# Shaping a nanobody against a DUF6794 protein

The starting design was a 116-residue nanobody that lay against its target mainly through CDR3 and the neighboring framework. The target was a DUF6794 domain-containing protein from Methylococcaceae, possibly a single domain of it.

Target sequence: MKTQGLAPQLAGLQPPTTVSAAVEQLCLILSDADKLALAAKSEDQLVDYHLSLGLAIRNAWLYTPENQLLQDCGVRHPDDASAVIIHALWKNL

Starting nanobody: EVQLVESGGGLVQAGGSLRLSCAASGSTFSTSGVGWYRQAPGKQRVVVASISSGGSTGYSNSVKGRFTISRDNAKNTVYLQMNSLKPEDTAVYYCWLVGEHFLTYWGQGTQVTVSS

Modelled complex:
Amino acid sequence: MKTQGLAPQLAGLQPPTTVSAAVEQLCLILSDADKLALAAKSEDQLVDYHLSLGLAIRNAWLYTPENQLLQDCGVRHPDDASAVIIHALWKNL
Amino acid sequence: EVQLVESGGGLVQAGGSLRLSCAASGSTFSTSGVGWYRQAPGKQRVVVASISSGGSTGYSNSVKGRFTISRDNAKNTVYLQMNSLKPEDTAVYYCWLVGEHFLTYWGQGTQVTVSS
């Protein structure tokens, strides 16, 4: 069976323009097992997602010019914005 | 291992309808988000619809109001009801399932061809 990362699923519907919309979409798309695992992490462990969930978020939503989601995150770089989104998701779980 | 088998594609006149099915095996289907891509000739594969494990749905703007996604967890099956079909809906349609570790699985696809 073919597999790939999560970015196409994140990109394909309506890319979010706010952190809260991004969190809502992640809650809808992520598997229950991955949400449970993320919810169990401490804040200092969230960096462990930088090259997995963070990469999917960046590729799906954050590398476009004049990016509204990046602006809503309040940071200049997609690396920092994906961290903002992951932290917000973690708080919501 | 996860297996996804799409069916229900075919040739249909513009304005017509088709219903696609996708049977999943080897997964925890009821706890996964599932949905549909399509890929038209020479184009990138794009998501057209999704449905969460709890039943919440999402659609691309190009299909909203015309397509309906649904799931039957007892049968491990996701469906796409496609109404008011247009020639631009012509594509291979693939189902997908979001698994653990931020990976998505997808099948071999079913061809939908909408003639004018």

Every structure and change in binding here came from a computational model, and none was measured. Residues are numbered sequentially along each chain, not by an antibody scheme.

The binder's T104 and W106 paired backbones with the target's N-terminal strand, at Q4 and K2. In CDR3, V98 and F102 met hydrophobic target residues, including L6, I29, L30 and Y49. From CDR1 and CDR2, T31 and S53 both hydrogen-bonded to target D32. Each new design was made from, and compared with, the best so far, which we'll call the working design.

## 1. V98A+Y105F

We began in CDR3, where V98 nestled against target L6, I29 and L30, and Y105 lay over target M1 and T3. Given V98A+Y105F, the model expected greatly diminished binding. It could no longer place the nanobody reliably. Shrinking the valine may have hollowed out a hydrophobic contact, though the loss of the tyrosine hydroxyl was not tested separately.

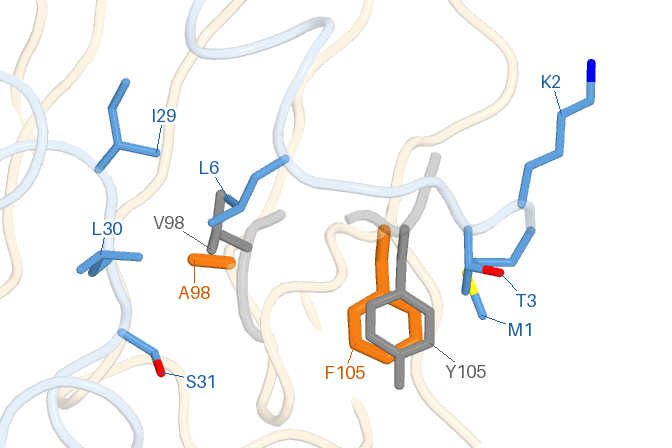
V98A+Y105F near target M1, T3, L6, I29 and L30, with old side chains gray, new ones orange and target residues blue. Each close-up shows one of several predicted models, with close polar atoms joined by dashes; the text follows the consensus of the predictions, so the two can differ.

## 2. S53V+S56D

In CDR2, S53 hydrogen-bonded to target D32, while S56 only grazed target L28. With these two changes, predicted binding worsened. V53 found no lasting contact, and D56 stayed at the fringe. Valine has no hydroxyl to offer a carboxylate, which made it the likelier cause.

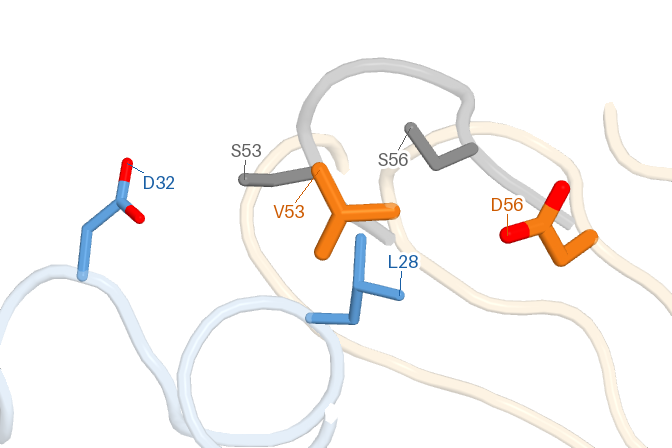
S53V+S56D beside target L28 and D32.

## 3. G33F

G33, in CDR1, just brushed target I29. The G33F variant showed sharply reduced binding in the prediction, with no dependable placement on the target. Glycine may have sat where the chains came too close for a ring to fit.

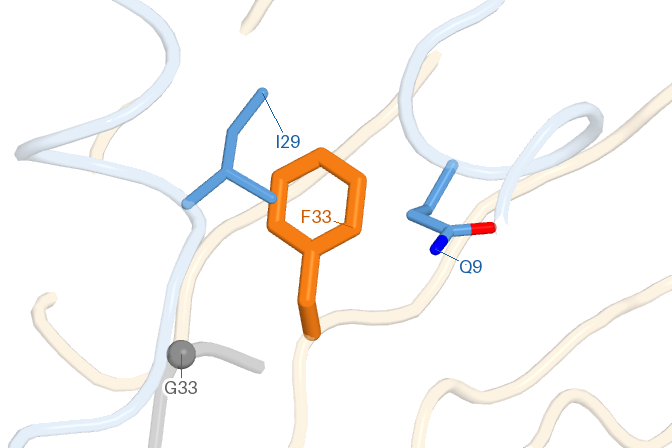
G33F with target Q9 and I29.

## 4. S52N

The binder's S52, in CDR2, rested against target L28. For S52N, the computed verdict was roughly neutral. Asparagine kept that contact, and framework V47 picked up target Q9, but the new amide found no hydrogen-bonding partner on the target. We stayed with the starting design.

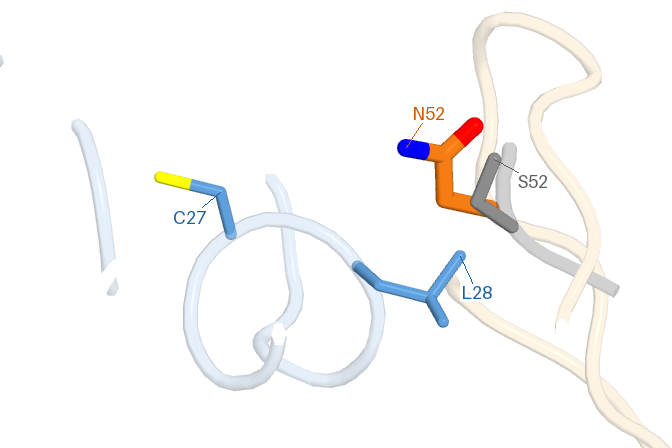
S52N next to target C27 and L28.

## 5. S50A+T104V

S50, in CDR2, lay at the margin of target L13 and I29. T104, in CDR3, paired backbones with target Q4, and both touched and hydrogen-bonded to target Q9.

In the model, S50A+T104V appeared to improve binding, and it became the working design. A50 settled against target L28. V104 kept the backbone pairing and fitted against target Q4, L6 and Q9. Binder W96 also reached target I29, although Y37 lost its hydrogen bonds to target Q4 and Q9.

Valine has threonine's branched shape, with a methyl in place of the hydroxyl. Both changes thus removed a hydroxyl near target leucines, and better nonpolar contact plausibly outweighed the lost bonds. Neither could take the credit alone.

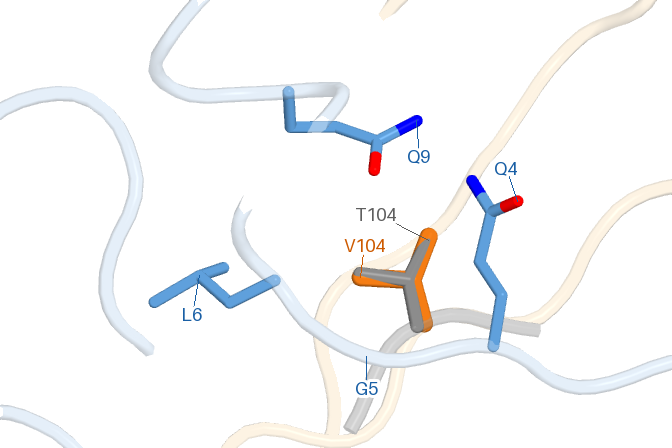
T104V among target Q4, G5, L6 and Q9.

## 6. G99Q+L103F

Back in CDR3, G99 hydrogen-bonded through its backbone to target S31, and L103 skimmed target Q4. Given G99Q+L103F, the model expected essentially unaltered binding. F103 leaned on target K2 and Q4, but Q99 lost the bond to S31, and V104 shifted its backbone pairing from target Q4 to T3. Gains and losses may have cancelled, and neither change was kept.

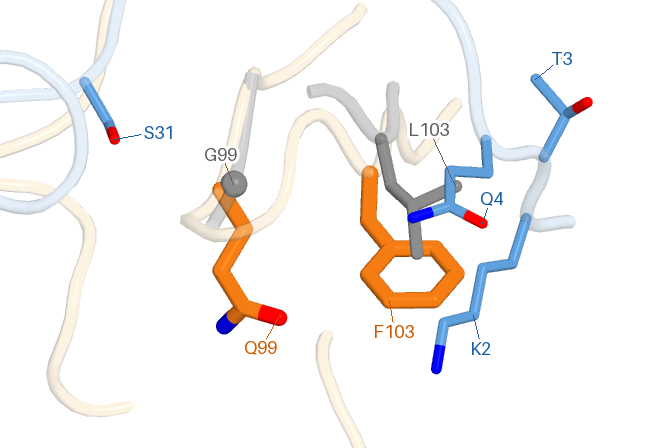
G99Q+L103F with target K2, T3, Q4 and S31.

## 7. S53A

This design took just the hydroxyl off S53, the group suited to its hydrogen bond with target D32. Predicted binding worsened. A53 hardly reached the aspartate, and the contacts of W96 with target I29 and V104 with target Q4 loosened. Since both a smaller and a larger nonpolar residue had now fared worse here, the hydrogen bond seemed to be what mattered.

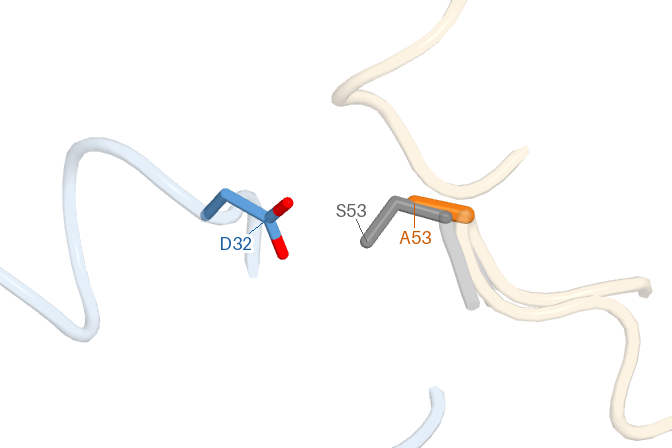
S53A facing target D32.

## 8. V104D

V104 paired backbones with target Q4 and sat against target Q4, L6 and Q9. The V104D variant showed much weaker modelled binding. Aspartate hydrogen-bonded to target Q9 and the backbone of G5, but left L6, and both V104's pairing with target Q4 and W106's with target K2 were gone. The new bonds probably could not pay for a charge in a partly hydrophobic site and a disrupted strand.

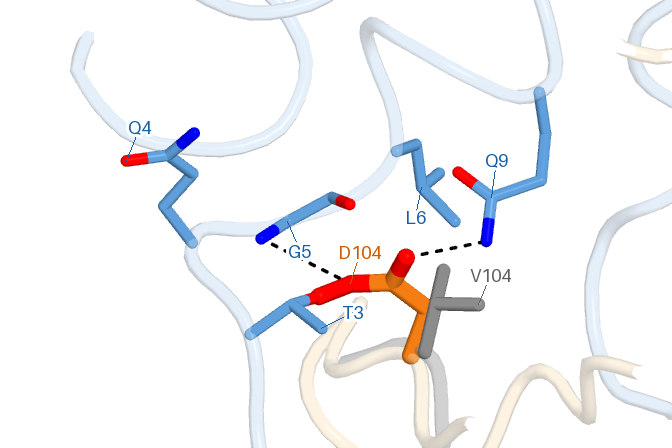
V104D among target T3, Q4, G5, L6 and Q9.

## 9. W96H

W96, at the base of CDR3, spanned target Q9 and I29. The model judged W96H strongly destabilizing for binding. Histidine only just reached Q9, and the binder's V98 lost touch with target L6. Y37 and W106 made new contacts with target Q9, but these apparently could not replace the broad surface of the indole.

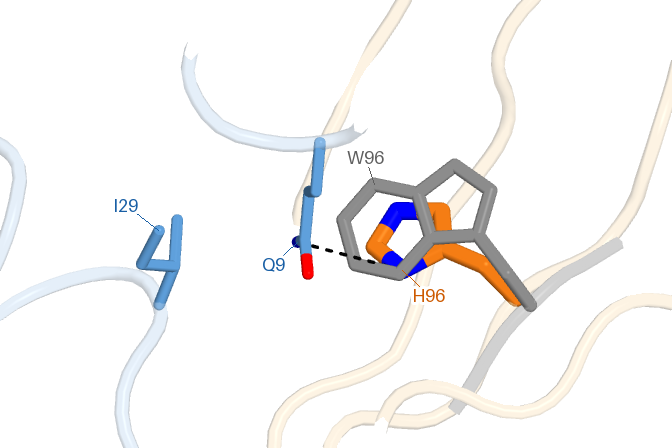
W96H with target Q9 and I29.

## 10. S52N

S52N came up again, now in a design carrying S50A+T104V, where the serine still rested on target L28. This time it appeared to improve predicted binding, and the result became the working design. N52 kept L28 and hydrogen-bonded to the backbone of target C27, while W96 let go of target I29.

The same change had been neutral in design 4, where that bond was absent. Perhaps the intervening changes had positioned CDR2 so that the longer amide side chain could reach. A change's value can depend on its background.

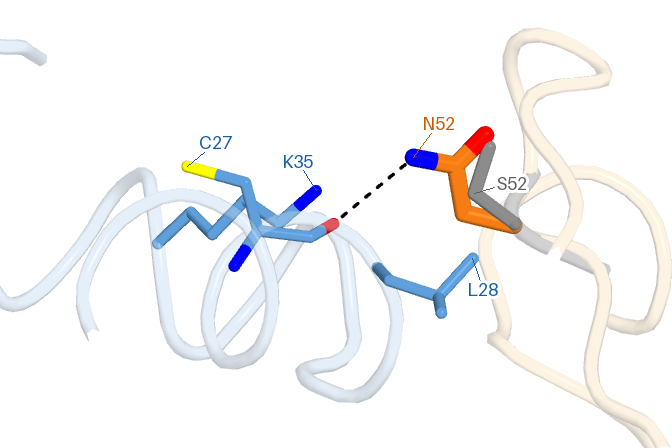
S52N with target C27, L28 and K35.

## 11. V98I+V104S

Two CDR3 valines changed together: V98, against target L6, I29 and L30, and V104, against target Q4, L6 and Q9. Given V98I+V104S, the model expected far poorer binding. I98 touched target L6 and Q9 but left I29 and L30. S104 lost the valine's side-chain contacts and paired with target T3 instead of Q4, while Y105 and W106 lost contacts with the strand. The pairing seemed to have slipped, and either change could have contributed.

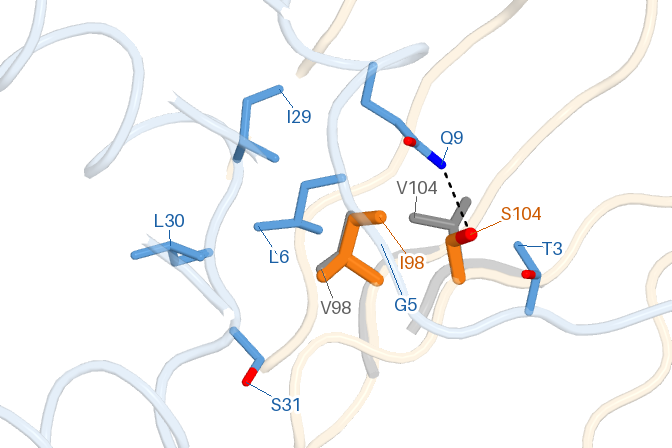
V98I+V104S with target T3, G5, L6, Q9, I29, L30 and S31.

## 12. V104G

Here V104 gave up the entire side chain that had met target Q4, L6 and Q9. Computed binding fell steeply. G104 still paired backbones with Q4, but filled none of the space, and N52 lost its bond to target C27. Backbone pairing alone was evidently not enough, and glycine's flexibility may also have unsettled the strand.

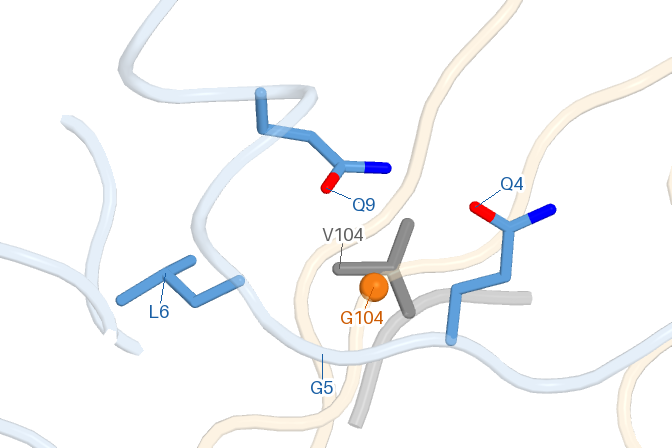
V104G among target Q4, G5, L6 and Q9.

## 13. S56D+G99V

S56 sat at the edge of target L28, and G99 made its backbone bond to target S31. The S56D+G99V variant showed about the same predicted binding and was not kept. D56 remained peripheral, V99 only brushed target S31 and D34, and E100 lost contact with target A33. Both positions seemed tolerant, which further pointed to S53V as the trouble in design 2.

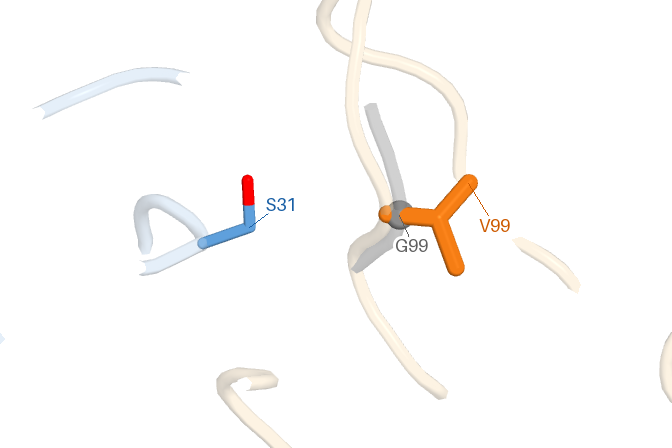
G99V beside target S31.

## 14. Y59R

Y59, in CDR2, made only glancing contact with target L13. The computed verdict on Y59R was destabilizing for binding. Arginine's contact was just as faint, and A50 came away from target L28. The tyrosine may have supported CDR2 from within, but the contacts did little to explain the result.

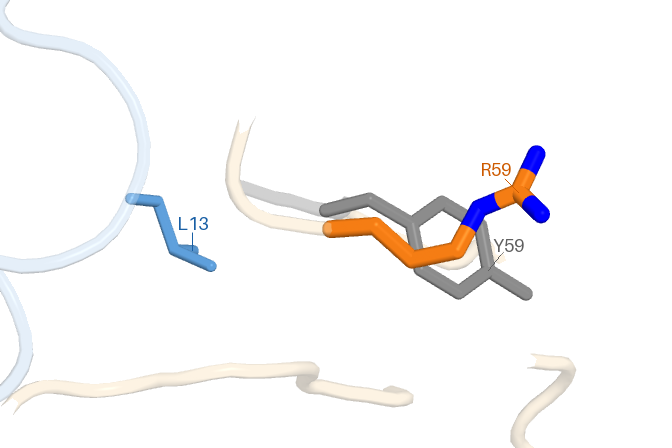
Y59R near target L13.

## 15. V98P

V98 bridged target L6, I29 and L30. In the model, V98P appeared to impair binding severely. Proline touched target L30 and S31 but gave up L6 and I29, and N52's bond to target C27 disappeared. Its ring restricts the backbone and may have reshaped CDR3. Alanine and isoleucine had also fared poorly here, albeit in paired changes, suggesting a close fit for valine.

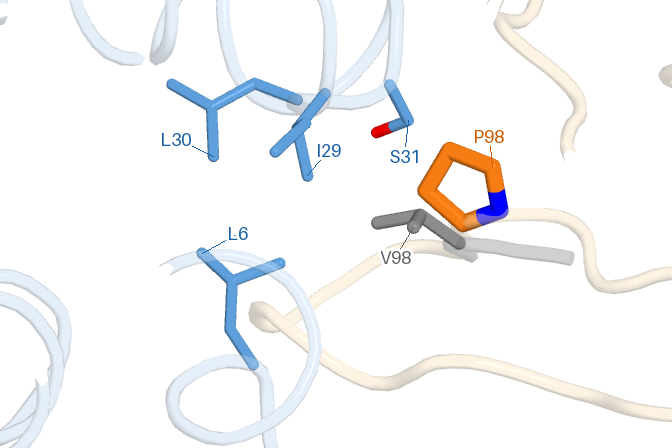
V98P with target L6, I29, L30 and S31.

## 16. T31L+I51N

T31, in CDR1, lay against target D32 and paired backbones with it, while I51, in CDR2, scarcely met target L28. Given T31L+I51N, the model expected diminished binding. The contacts were unchanged, so they offered no explanation. This isoleucine usually points into a nanobody's core, where asparagine could be costly, but that remained a guess.

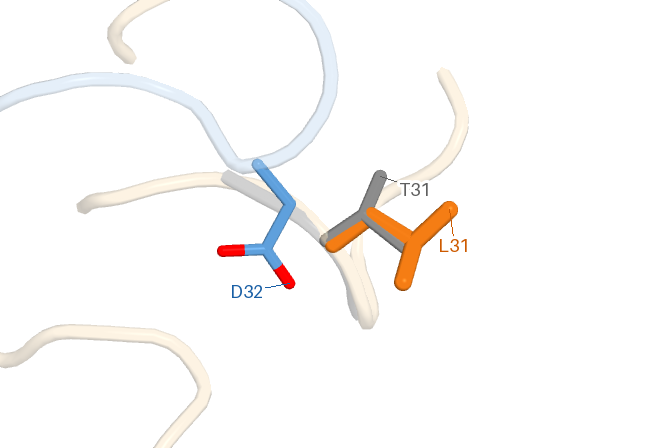
T31L against target D32.

## 17. V104N

We returned to V104, with its backbone bond to target Q4 and its contacts with target Q4, L6 and Q9. With asparagine there, predicted binding worsened greatly. Like aspartate, N104 hydrogen-bonded to target Q9 and the G5 backbone while abandoning L6 and the Q4 pairing. Asparagine is uncharged, so charge alone probably had not explained design 8. The site seemed to favor a branched, nonpolar side chain suited to a strand.

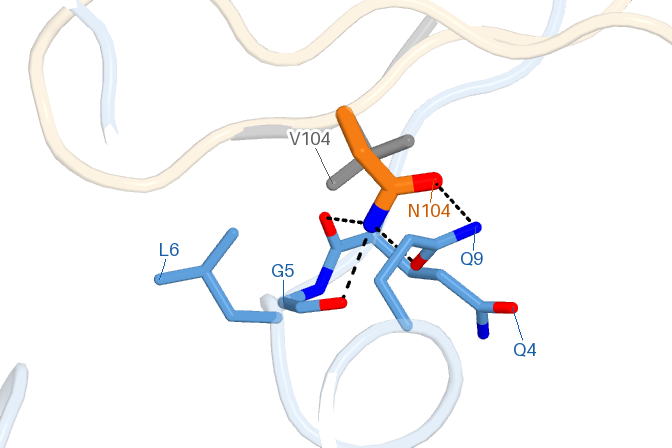
V104N among target Q4, G5, L6 and Q9.

## 18. G33D+G58Y

G33, in CDR1, lightly touched target I29, L30 and S31, and G58, in CDR2, lightly touched target L13 and L28. The G33D+G58Y variant showed greatly reduced binding in the model, which settled on no reliable arrangement of the chains. Either new side chain could have crowded the interface, although design 3 already suggested little room at position 33.

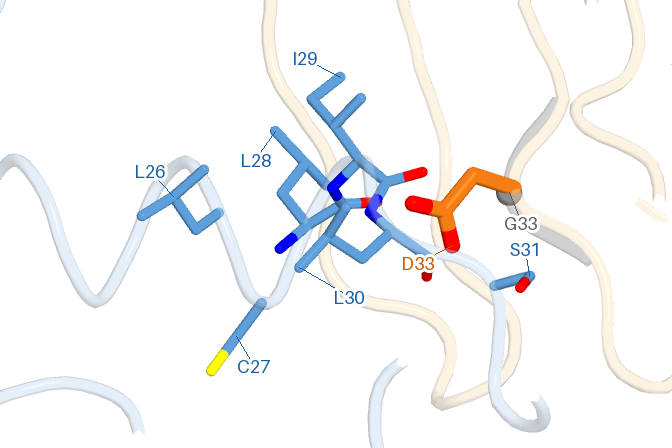
G33D, laid onto the earlier design's pose, with target L26 through S31.

## 19. G33Y+N52L

G33 again lay close to target I29, L30 and S31, while N52 touched target L28 and bonded to the backbone of C27. The model judged G33Y+N52L strongly destabilizing for binding and left the nanobody's position uncertain. Leucine could not make asparagine's side-chain bond, and tyrosine probably crowded the target as phenylalanine seemed to have done. The two effects could not be separated.

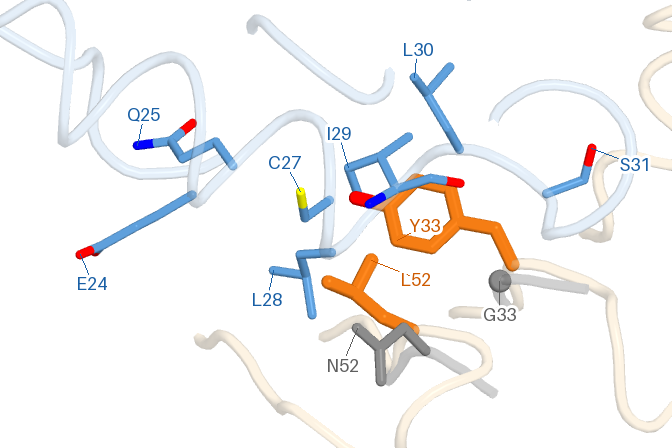
G33Y+N52L, laid onto the earlier design's pose, with target E24, Q25 and C27 through S31.

## What the target asked of a binder

The best design overall was design 10, carrying S50A+S52N+T104V. Its predicted binding was far better than that of the start, although the modelled interface was only moderately confident.

Final nanobody: EVQLVESGGGLVQAGGSLRLSCAASGSTFSTSGVGWYRQAPGKQRVVVAAINSGGSTGYSNSVKGRFTISRDNAKNTVYLQMNSLKPEDTAVYYCWLVGEHFLVYWGQGTQVTVSS

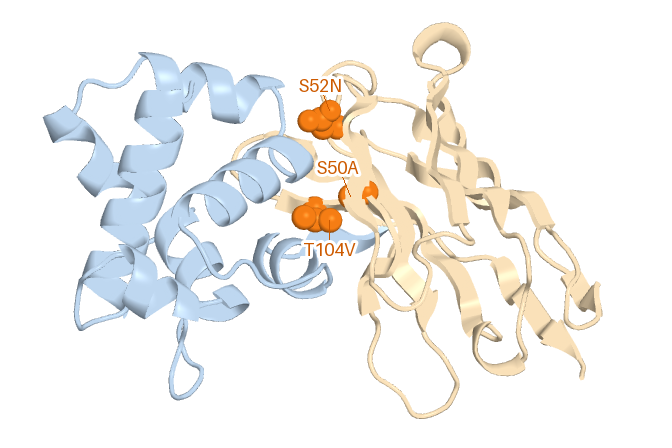
The whole final complex, with the target pale blue, the binder pale orange and the side chains that differ from the start as orange spheres.

Along the target's N-terminal strand, the predictions favored backbone pairing from binder positions 104 and 106, with valine at 104 reaching target L6. Beside it, they favored a large aromatic at 96 against target Q9, and valine at 98 against target L6, I29 and L30. The binder's F102 made broad contact around target L30, Y49 and L53, but was never varied.

In CDR2, they favored a serine hydroxyl at 53 for target D32 and an asparagine at 52 for the target's C27 backbone. Alanine at 50 met target L28, though it was only introduced together with T104V. Binder positions 56, 99 and 103 seemed forgiving in the combinations tried.

The predictions argued against adding a side chain at binder position 33, shrinking W96, replacing V98, removing the hydroxyl at 53, or putting aspartate, asparagine or glycine at 104. In this model, a new hydrogen bond helped when the existing fit was largely preserved, and did not make up for lost hydrophobic contact and strand pairing.